The target was an N-acetyltransferase from Sphingobacteriaceae, possibly just one domain of the full protein. The site lay mostly in its C-terminal portion, where strands, a helix and loops mix hydrophobic side chains with acidic ones.

Target sequence: MDRIDLQFQTVELLSPDVKRQIMELWNLEYPAKLVHADLTAFEKYLHALEKPTHILVRLNDRIVGWATKFYRDQSRWFAIILSNSIHGQHIGSILMKQIKANESLLYGWVIDHDKDIKANGKQYISPLNFYLKQGFTVIEDERLELATLSAVKIVWFEQEYNIE

The starting design was a 79-residue minibinder: DKAIIKAINKAIDKLLTIYQVLKKMVEFLEKFSDDDSDFGKFLLKILKKMLKVVQRILKKLQDINYKLYKNKSNESHDQ

Structure prediction before any mutation:
């Protein structure tokens, strides 16, 4: 409701408690068909990430946001989850600035429709407009289509290169 | 419309590859080249100019891609 003091923490390794909190955030905020059944399943997902760097958003000791950037096919990729409880505070933009730090090119998969339902029965609203405002470009003919996911590829590249 | 969007996406993809190659070449020359070399300084200047041109073209294609995407989305909701 009011502006809240959030702490951003960048880590390379996740403790078991942090993994559990991120999994719970994932299962709450992403479409229900993407949920991880248990911590073992979420750890398999994390283990598949190549050299991940994680950014945690904490409200006191509770994790209310998570981002990760990792390598895939020698390119830098990312993902973000923010709790719905963080309203009107530009937290997504702050987190995106940290994700972009030291990167010249970032790829992501984004659900570009509103047809999915979260575990709490509420609609999962596509975050695509947020990424467009953050300077991402949609590569419309590159899609990830799985039984559980329909998403489009997005890319961000460094807009200013100081040449002196 | 679909053909144009695919062409723009292909152009963006190819230019991003070129951008990454040029950026790696610039980084290599800055890290391993002797700054006192006249040839190295000249080559670095050329590569940085090419990088800036590619980046500017990518920006224009990104703007076109965004406008085409927004028009497609709005037309889908027209009655």
């Amino acid at each position: 409701m009011d502006r809240i003091d959030l702490q951003f923490q960048t880590v390379e390794l996740l403790s078991p408690d942090v993994k559990r909190q991120i999994m719970e955030l994932w299962n709450l905020e992403y479409p229900a068909k993407l949920v991880h059944a248990d911590l073992t399943a979420f750890e398999k997902y994390l283990h598949a990430l190549e050299k991940p760097t994680h950014i945690l958003v904490r409200l006191n000791d509770r994790i209310v946001g998570w981002a990760t950037k990792f390598y895939r096919d020698q390119s830098r990729w990312f993902a973000i989850i923010l709790s719905n409880s963080i309203h009107g505070q530009h937290i997504g933009s702050i987190l995106m600035k940290q994700i972009k730090a030291n990167e010249s090119l970032l790829y992501g998969w984004v659900i570009d429709h509103d047809k999915d339902i979260k575990a709490n029965g509420k609609q999962y609203i596509s975050p695509l407009n947020f990424y467009l405002k953050q300077g991402f470009t949609v590569i419309e003919d590159e899609r990830l289509e799985l039984a559980t996911l329909s998403a489009v590829k997005i890319v961000w590249f460094e807009q200013e290169y100081n040449i002196e | 419309d679909k053909a144009i969007i695919k062409a723009i996406n292909k152009a963006i993809d190819k230019l991003l590859t070129i951008y990454q190659v040029l950026k790696k070449m610039v980084e290599f020359l800055e890290k391993f080249s002797d700054d006192d070399s006249d040839f190295g300084k000249f080559l670095l200047k050329i590569l940085k100019k090419m990088l800036k041109v590619v980046q500017r073209i990518l920006k224009k294609l990104q703007d076109i891609n965004y406008k085409l995407y927004k028009n497609k989305s709005n037309e889908s909701h027209d009655q």

All structures and binding outcomes here were computed, and none came from an assay. Each design was compared with its parent, the best design up to that point. Swap positions always refer to the binder.

The first design combined D to K at position 13 (helix 1), K to Q at position 52 (helix 2) and H to A at position 77 (a loop). Predicted binding was improved, and it became the parent. The start could not be placed reliably on the target. Now K13 lay against target I139 and formed salt bridges with D141 and E142, Q52 touched target I163, and A77 made no lasting contact. A positive charge plausibly suited that acidic patch better than aspartate, though the swaps were not tested separately.

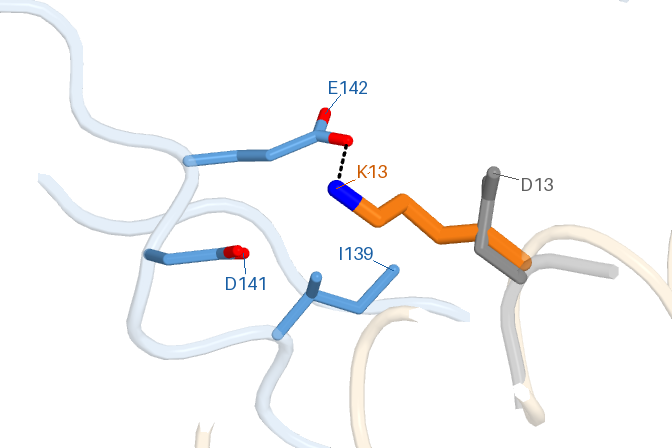
D to K at position 13 near target I139, D141 and E142, with the old side chain gray, the new one orange and target residues blue. The close-ups each come from a single predicted structure, whose polar contacts are dashed; the discussion ignores those that don't recur across predictions.

Y to F at position 19, in helix 1, was predicted to boost binding greatly and was carried forward. Both rings rested on target S104, but phenylalanine gave up tyrosine's hydrogen bond to the target's E158 backbone. In helix 2, R56 gained a salt bridge with target E160, while K48 and L51 left target Y161. The hydroxyl may have cost more to bury than its bond repaid.

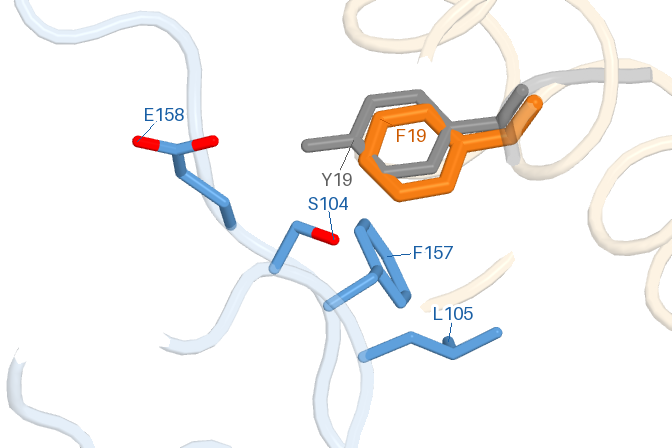
Y to F at position 19, with target S104, L105, F157 and E158.

With K to L at position 6, in helix 1, predicted binding was essentially unchanged, and the parent stayed. Leucine reached target D141, where lysine had made no consistent contact, but a hydrocarbon side chain probably had little to gain beside a carboxylate.

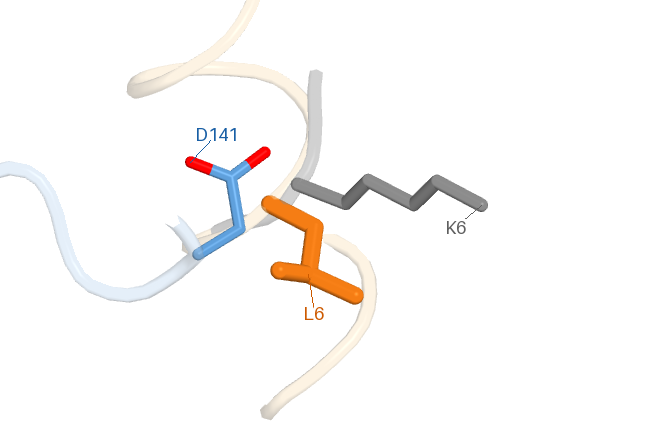
K to L at position 6, beside target D141.

Next came N to G at position 9 and L to E at position 16, both in helix 1, with R to T at position 56 in helix 2. This design was expected to be a far weaker binder and was dropped. The model no longer settled on a binding mode. In the parent, N9 had touched target I139, L16 had nestled against target V155 and F157, and R56 had paired with target E160. Putting a charge on that hydrophobic patch was a likely culprit, although glycine could also have loosened the helix.

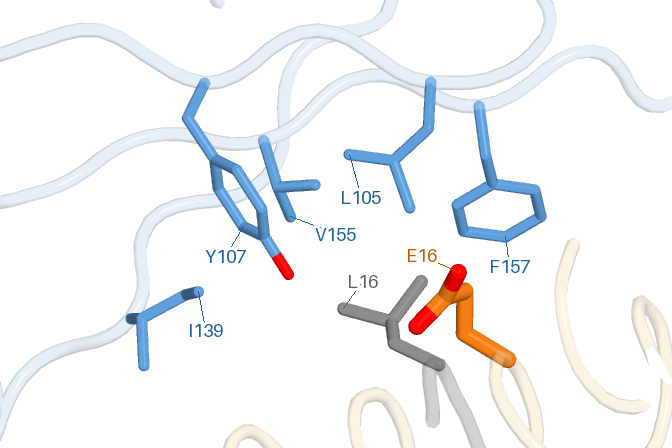
L to E at position 16, among target L105, Y107, I139, V155 and F157.

F to K at position 19 was predicted to diminish binding sharply, so phenylalanine stayed. Lysine lost the contact with target S104 and hydrogen-bonded to the target's E158 backbone, a bond that binder Q55 lost. Tyrosine had also bonded there and had also trailed phenylalanine, suggesting that this position valued a nonpolar ring over a hydrogen bond.

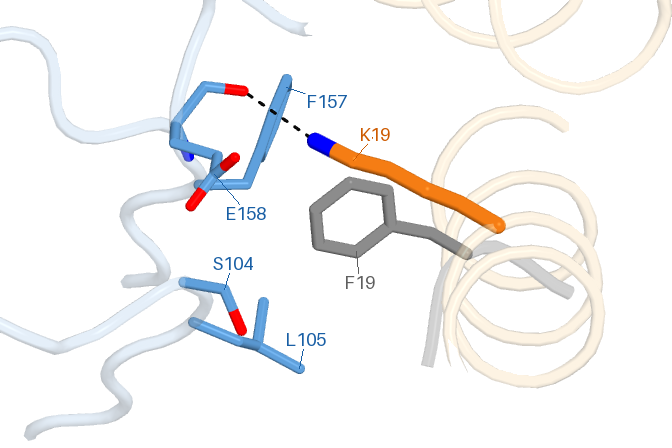
F to K at position 19, with target S104, L105, F157 and E158.

A design with I to L at position 5 and K to Y at position 23 (helix 1), plus L to I at position 58 (helix 2), was far inferior by the score and was set aside. Positions 5 and 58 kept their respective target partners, E140 and F157. Y23 spread over target S104, E158 and Y161 but could not keep lysine's salt bridge to E158, and binder R56 lost its bridge to E160. The missing charge pairs may have mattered, but no single swap could be blamed.

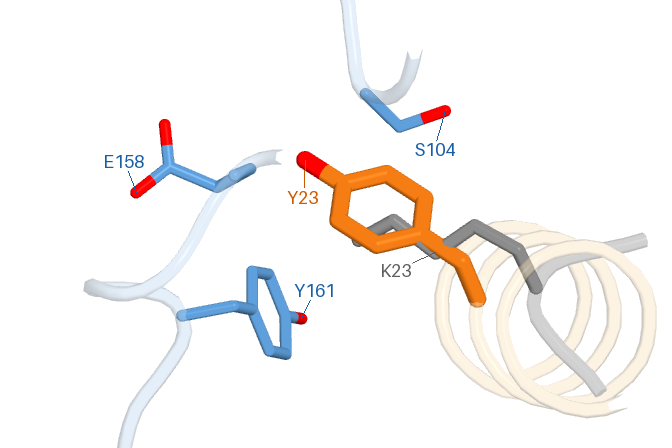
K to Y at position 23, with target S104, E158 and Y161.

After K to E at position 23 alone, predicted binding was greatly reduced, and the parent was retained. Glutamate hydrogen-bonded to target S104, but the salt bridge with target E158 was gone, as was the one between binder R56 and target E160. New helix 2 contacts with target Y161 did not compensate. Together with the tyrosine design, this pointed to a need for positive charge beside E158.

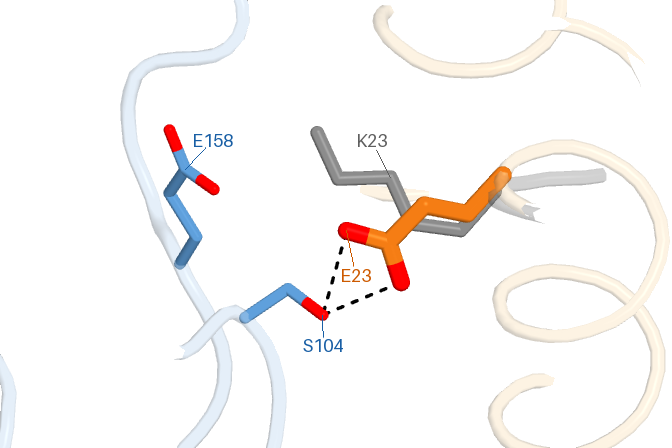
K to E at position 23, next to target S104 and E158.

Q to I at position 55, in helix 2, was expected to give a stronger binder, and this design became the parent. Glutamine's hydrogen bond to the target's E158 backbone gave way to nonpolar contact with target E158, Q159 and Y161. Binder K48 and L51 returned to Y161, and F19 reached E158. Closer packing along this loop apparently outweighed losing both that bond and the bridge from binder R56 to target E160.

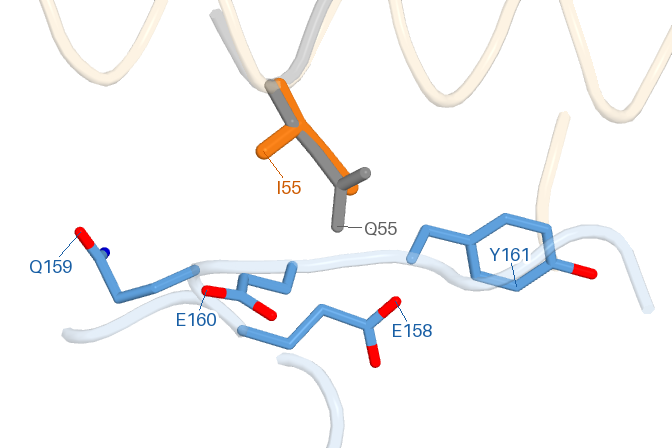
Q to I at position 55, along target E158, Q159, E160 and Y161.

K to L at position 70, in helix 2, left predicted binding about the same and was not kept. Lysine's hydrogen bond to target N129 disappeared with nothing in its place, so that bond probably contributed little.

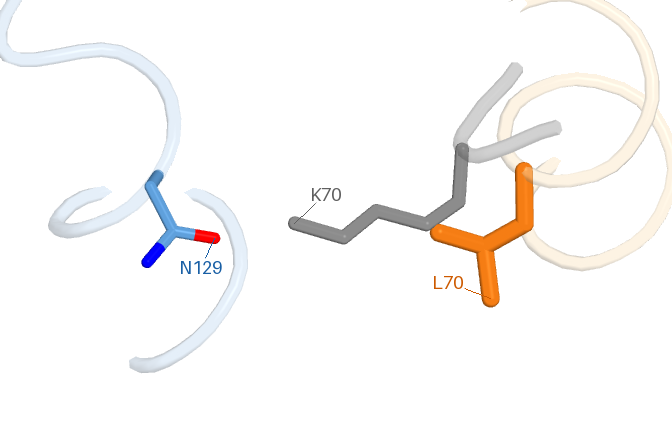
K to L at position 70, near target N129.

Combining K to Q at position 2 and K to L at position 6 (helix 1) with L to M at position 58 (helix 2) gave a design level with the parent by the score, so the parent stood. Q2 gained a hydrogen bond to target E140, L6 grazed target E140 and D141, and M58 stayed on target F157. Binder N9 took over from N65 in bonding to the target's V138 backbone. Gains and losses may simply have balanced.

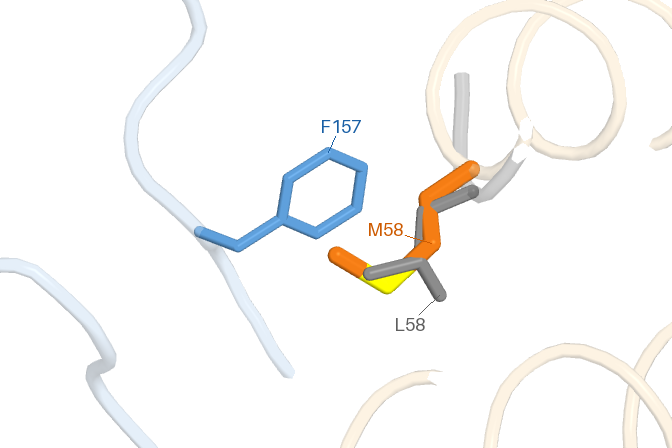
L to M at position 58, against target F157.

On its own, K to Q at position 2 made no real difference to predicted binding and was not adopted. Neither side chain held on to the target, so the bond to E140 in the previous design was apparently not a dependable feature.

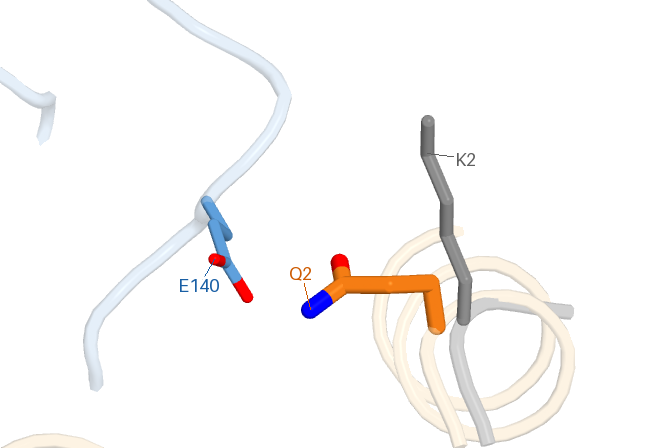
K to Q at position 2, near target E140.

V to Y at position 26, in helix 1, was predicted to diminish binding, and valine was kept. Valine had only brushed target Y161, and tyrosine found no stable partner. Binder F19 also lost its contact with target E158, and Q52 its packing against target Y161. The larger ring may have disturbed how the helices met this loop.

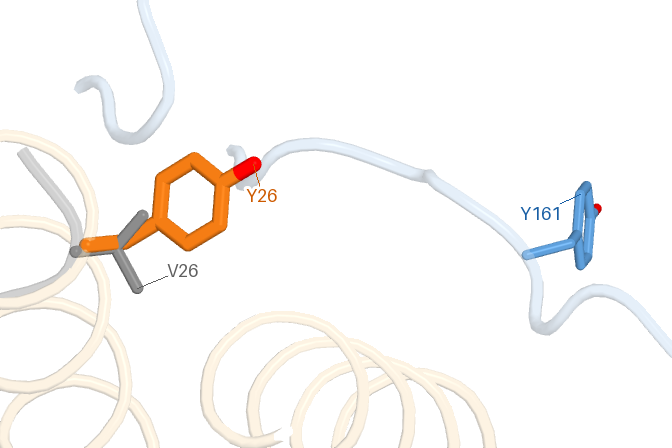
V to Y at position 26, near target Y161.

Predicted binding was about unchanged by L to M at position 58 alone, and the parent remained. Methionine covered target F157 as leucine had, consistent with either aliphatic side chain serving. Binder N65 again let go of target T137 and V138, while N9 picked up the V138 backbone.

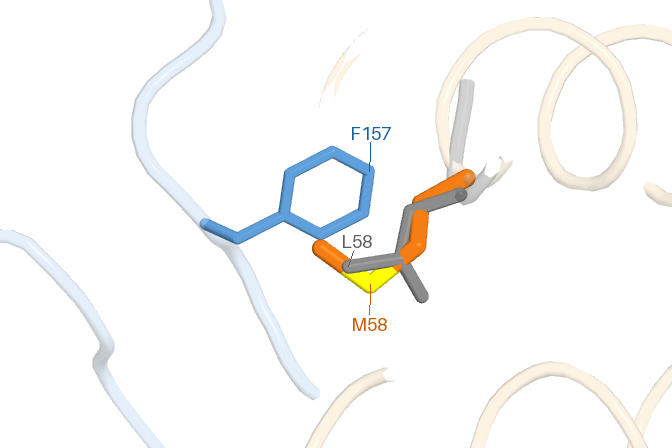
L to M at position 58 as a single swap, with target F157.

K to D at position 67, in helix 2, was expected to bind about as well as the parent and was left behind. Neither residue engaged the target, which probably explained why reversing the charge was harmless here, unlike at position 23.

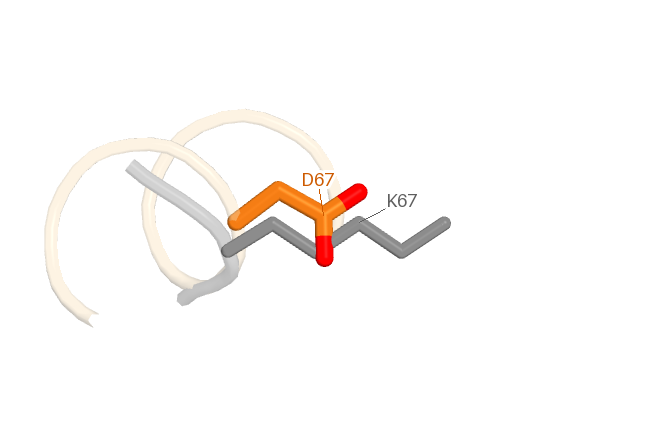
K to D at position 67, with no target residue close enough to draw.

For S to V at position 33, in a binder loop, predicted binding also held steady, and the parent carried on. The position was away from the interface with either side chain.

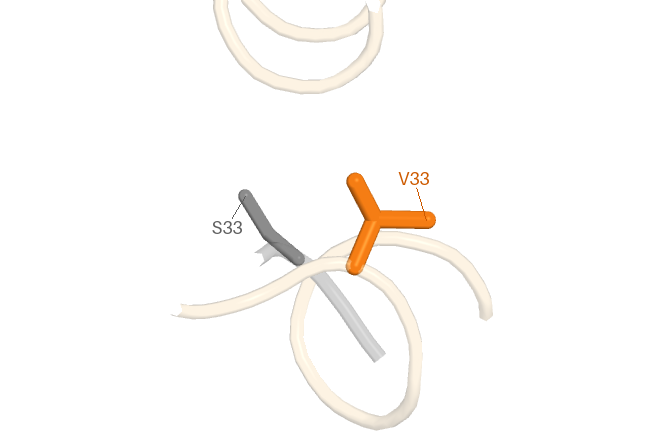
S to V at position 33, with no target residue near enough to show.

Y to L at position 69, in helix 2, was neither superior nor inferior by the score and was not taken up. Tyrosine had touched target L128, V138 and E140, whereas leucine touched L132 and V138. This largely hydrophobic patch seemed to accept either shape.

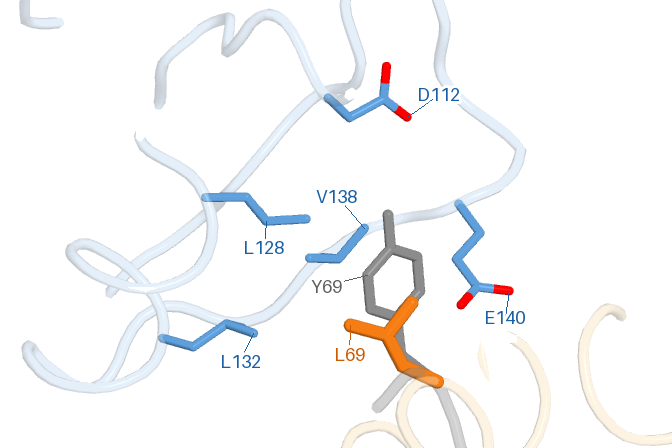
Y to L at position 69, with target D112, L128, L132, V138 and E140.

Together, I to M at position 5 (helix 1), L to F at position 58 and K to Q at position 59 (both helix 2) were predicted to diminish binding severely, and were discarded. M5 only skimmed target E140. F58 stayed on target F157, while Q59 lost lysine's contact with that ring and its bond to the target's Q159 backbone, bonding to the side chain instead. Binder L16 came off F157, and K23 lost its salt bridge to target E158. The bulkier F58 may have crowded its neighbors, but it was never tested alone.

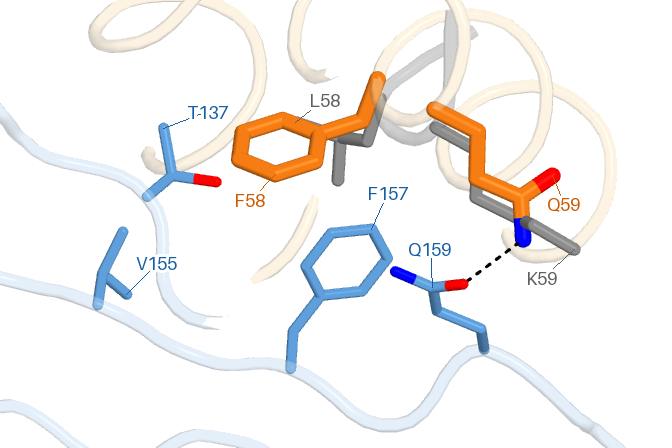
K to Q at position 59 and L to F at position 58, with target T137, V155, F157 and Q159.

N to A at position 9 and I to M at position 12 (helix 1), with Q to T at position 62 (helix 2), gave an expected weaker binder, so the parent stayed. A9 kept only faint contact around target I139, while M12 pressed more fully against target T137. T62 touched T137 and F157 but lacked glutamine's hydrogen bonds to T137 and the target's G135 backbone. Binder L16 again left F157. Threonine may have been too short, though the other swaps could have contributed.

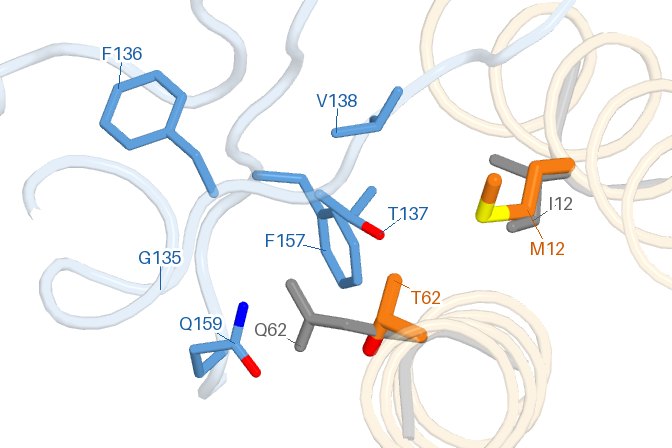
Q to T at position 62 and I to M at position 12, with target G135, F136, T137, V138, F157 and Q159.

The best design overall carried K13, F19, Q52, I55 and A77. It was far superior to the start by the score, and its interface was predicted with confidence.

Final sequence: DKAIIKAINKAIKKLLTIFQVLKKMVEFLEKFSDDDSDFGKFLLKILKKMLQVVIRILKKLQDINYKLYKNKSNESADQ

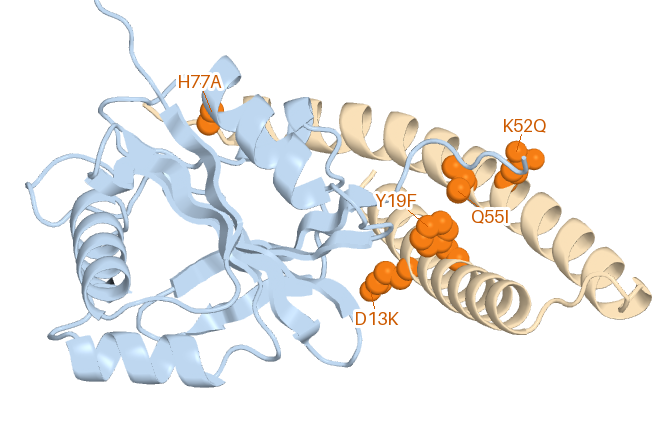
The final complex, with the target pale blue, the binder pale orange and side chains that differ from the start as orange spheres.

For this target, the predictions favored two helices with nonpolar side chains at the center of the interface and lysines facing acidic patches. The clearest preferences, each from single swaps, were phenylalanine at binder position 19 near target S104, lysine at 23 beside target E158, and isoleucine at 55 along target E158, Q159 and Y161. Position 58 accepted leucine or methionine against target F157, and position 69 accepted tyrosine or leucine against target V138.

Combined swaps gave less certain support for K13 beside target D141 and E142, L16 on target V155 and F157, and K59 and Q62 as hydrogen-bonding partners for the target's Q159 backbone and its G135 and T137, respectively. Binder positions 2, 6, 33, 67 and 70 tolerated the swaps tried. The predictions argued against lysine or a ring hydroxyl at 19, a negative charge at 23, a bulky ring at 26 and, more tentatively, a charge at 16 or anything that pulled L16 off target F157.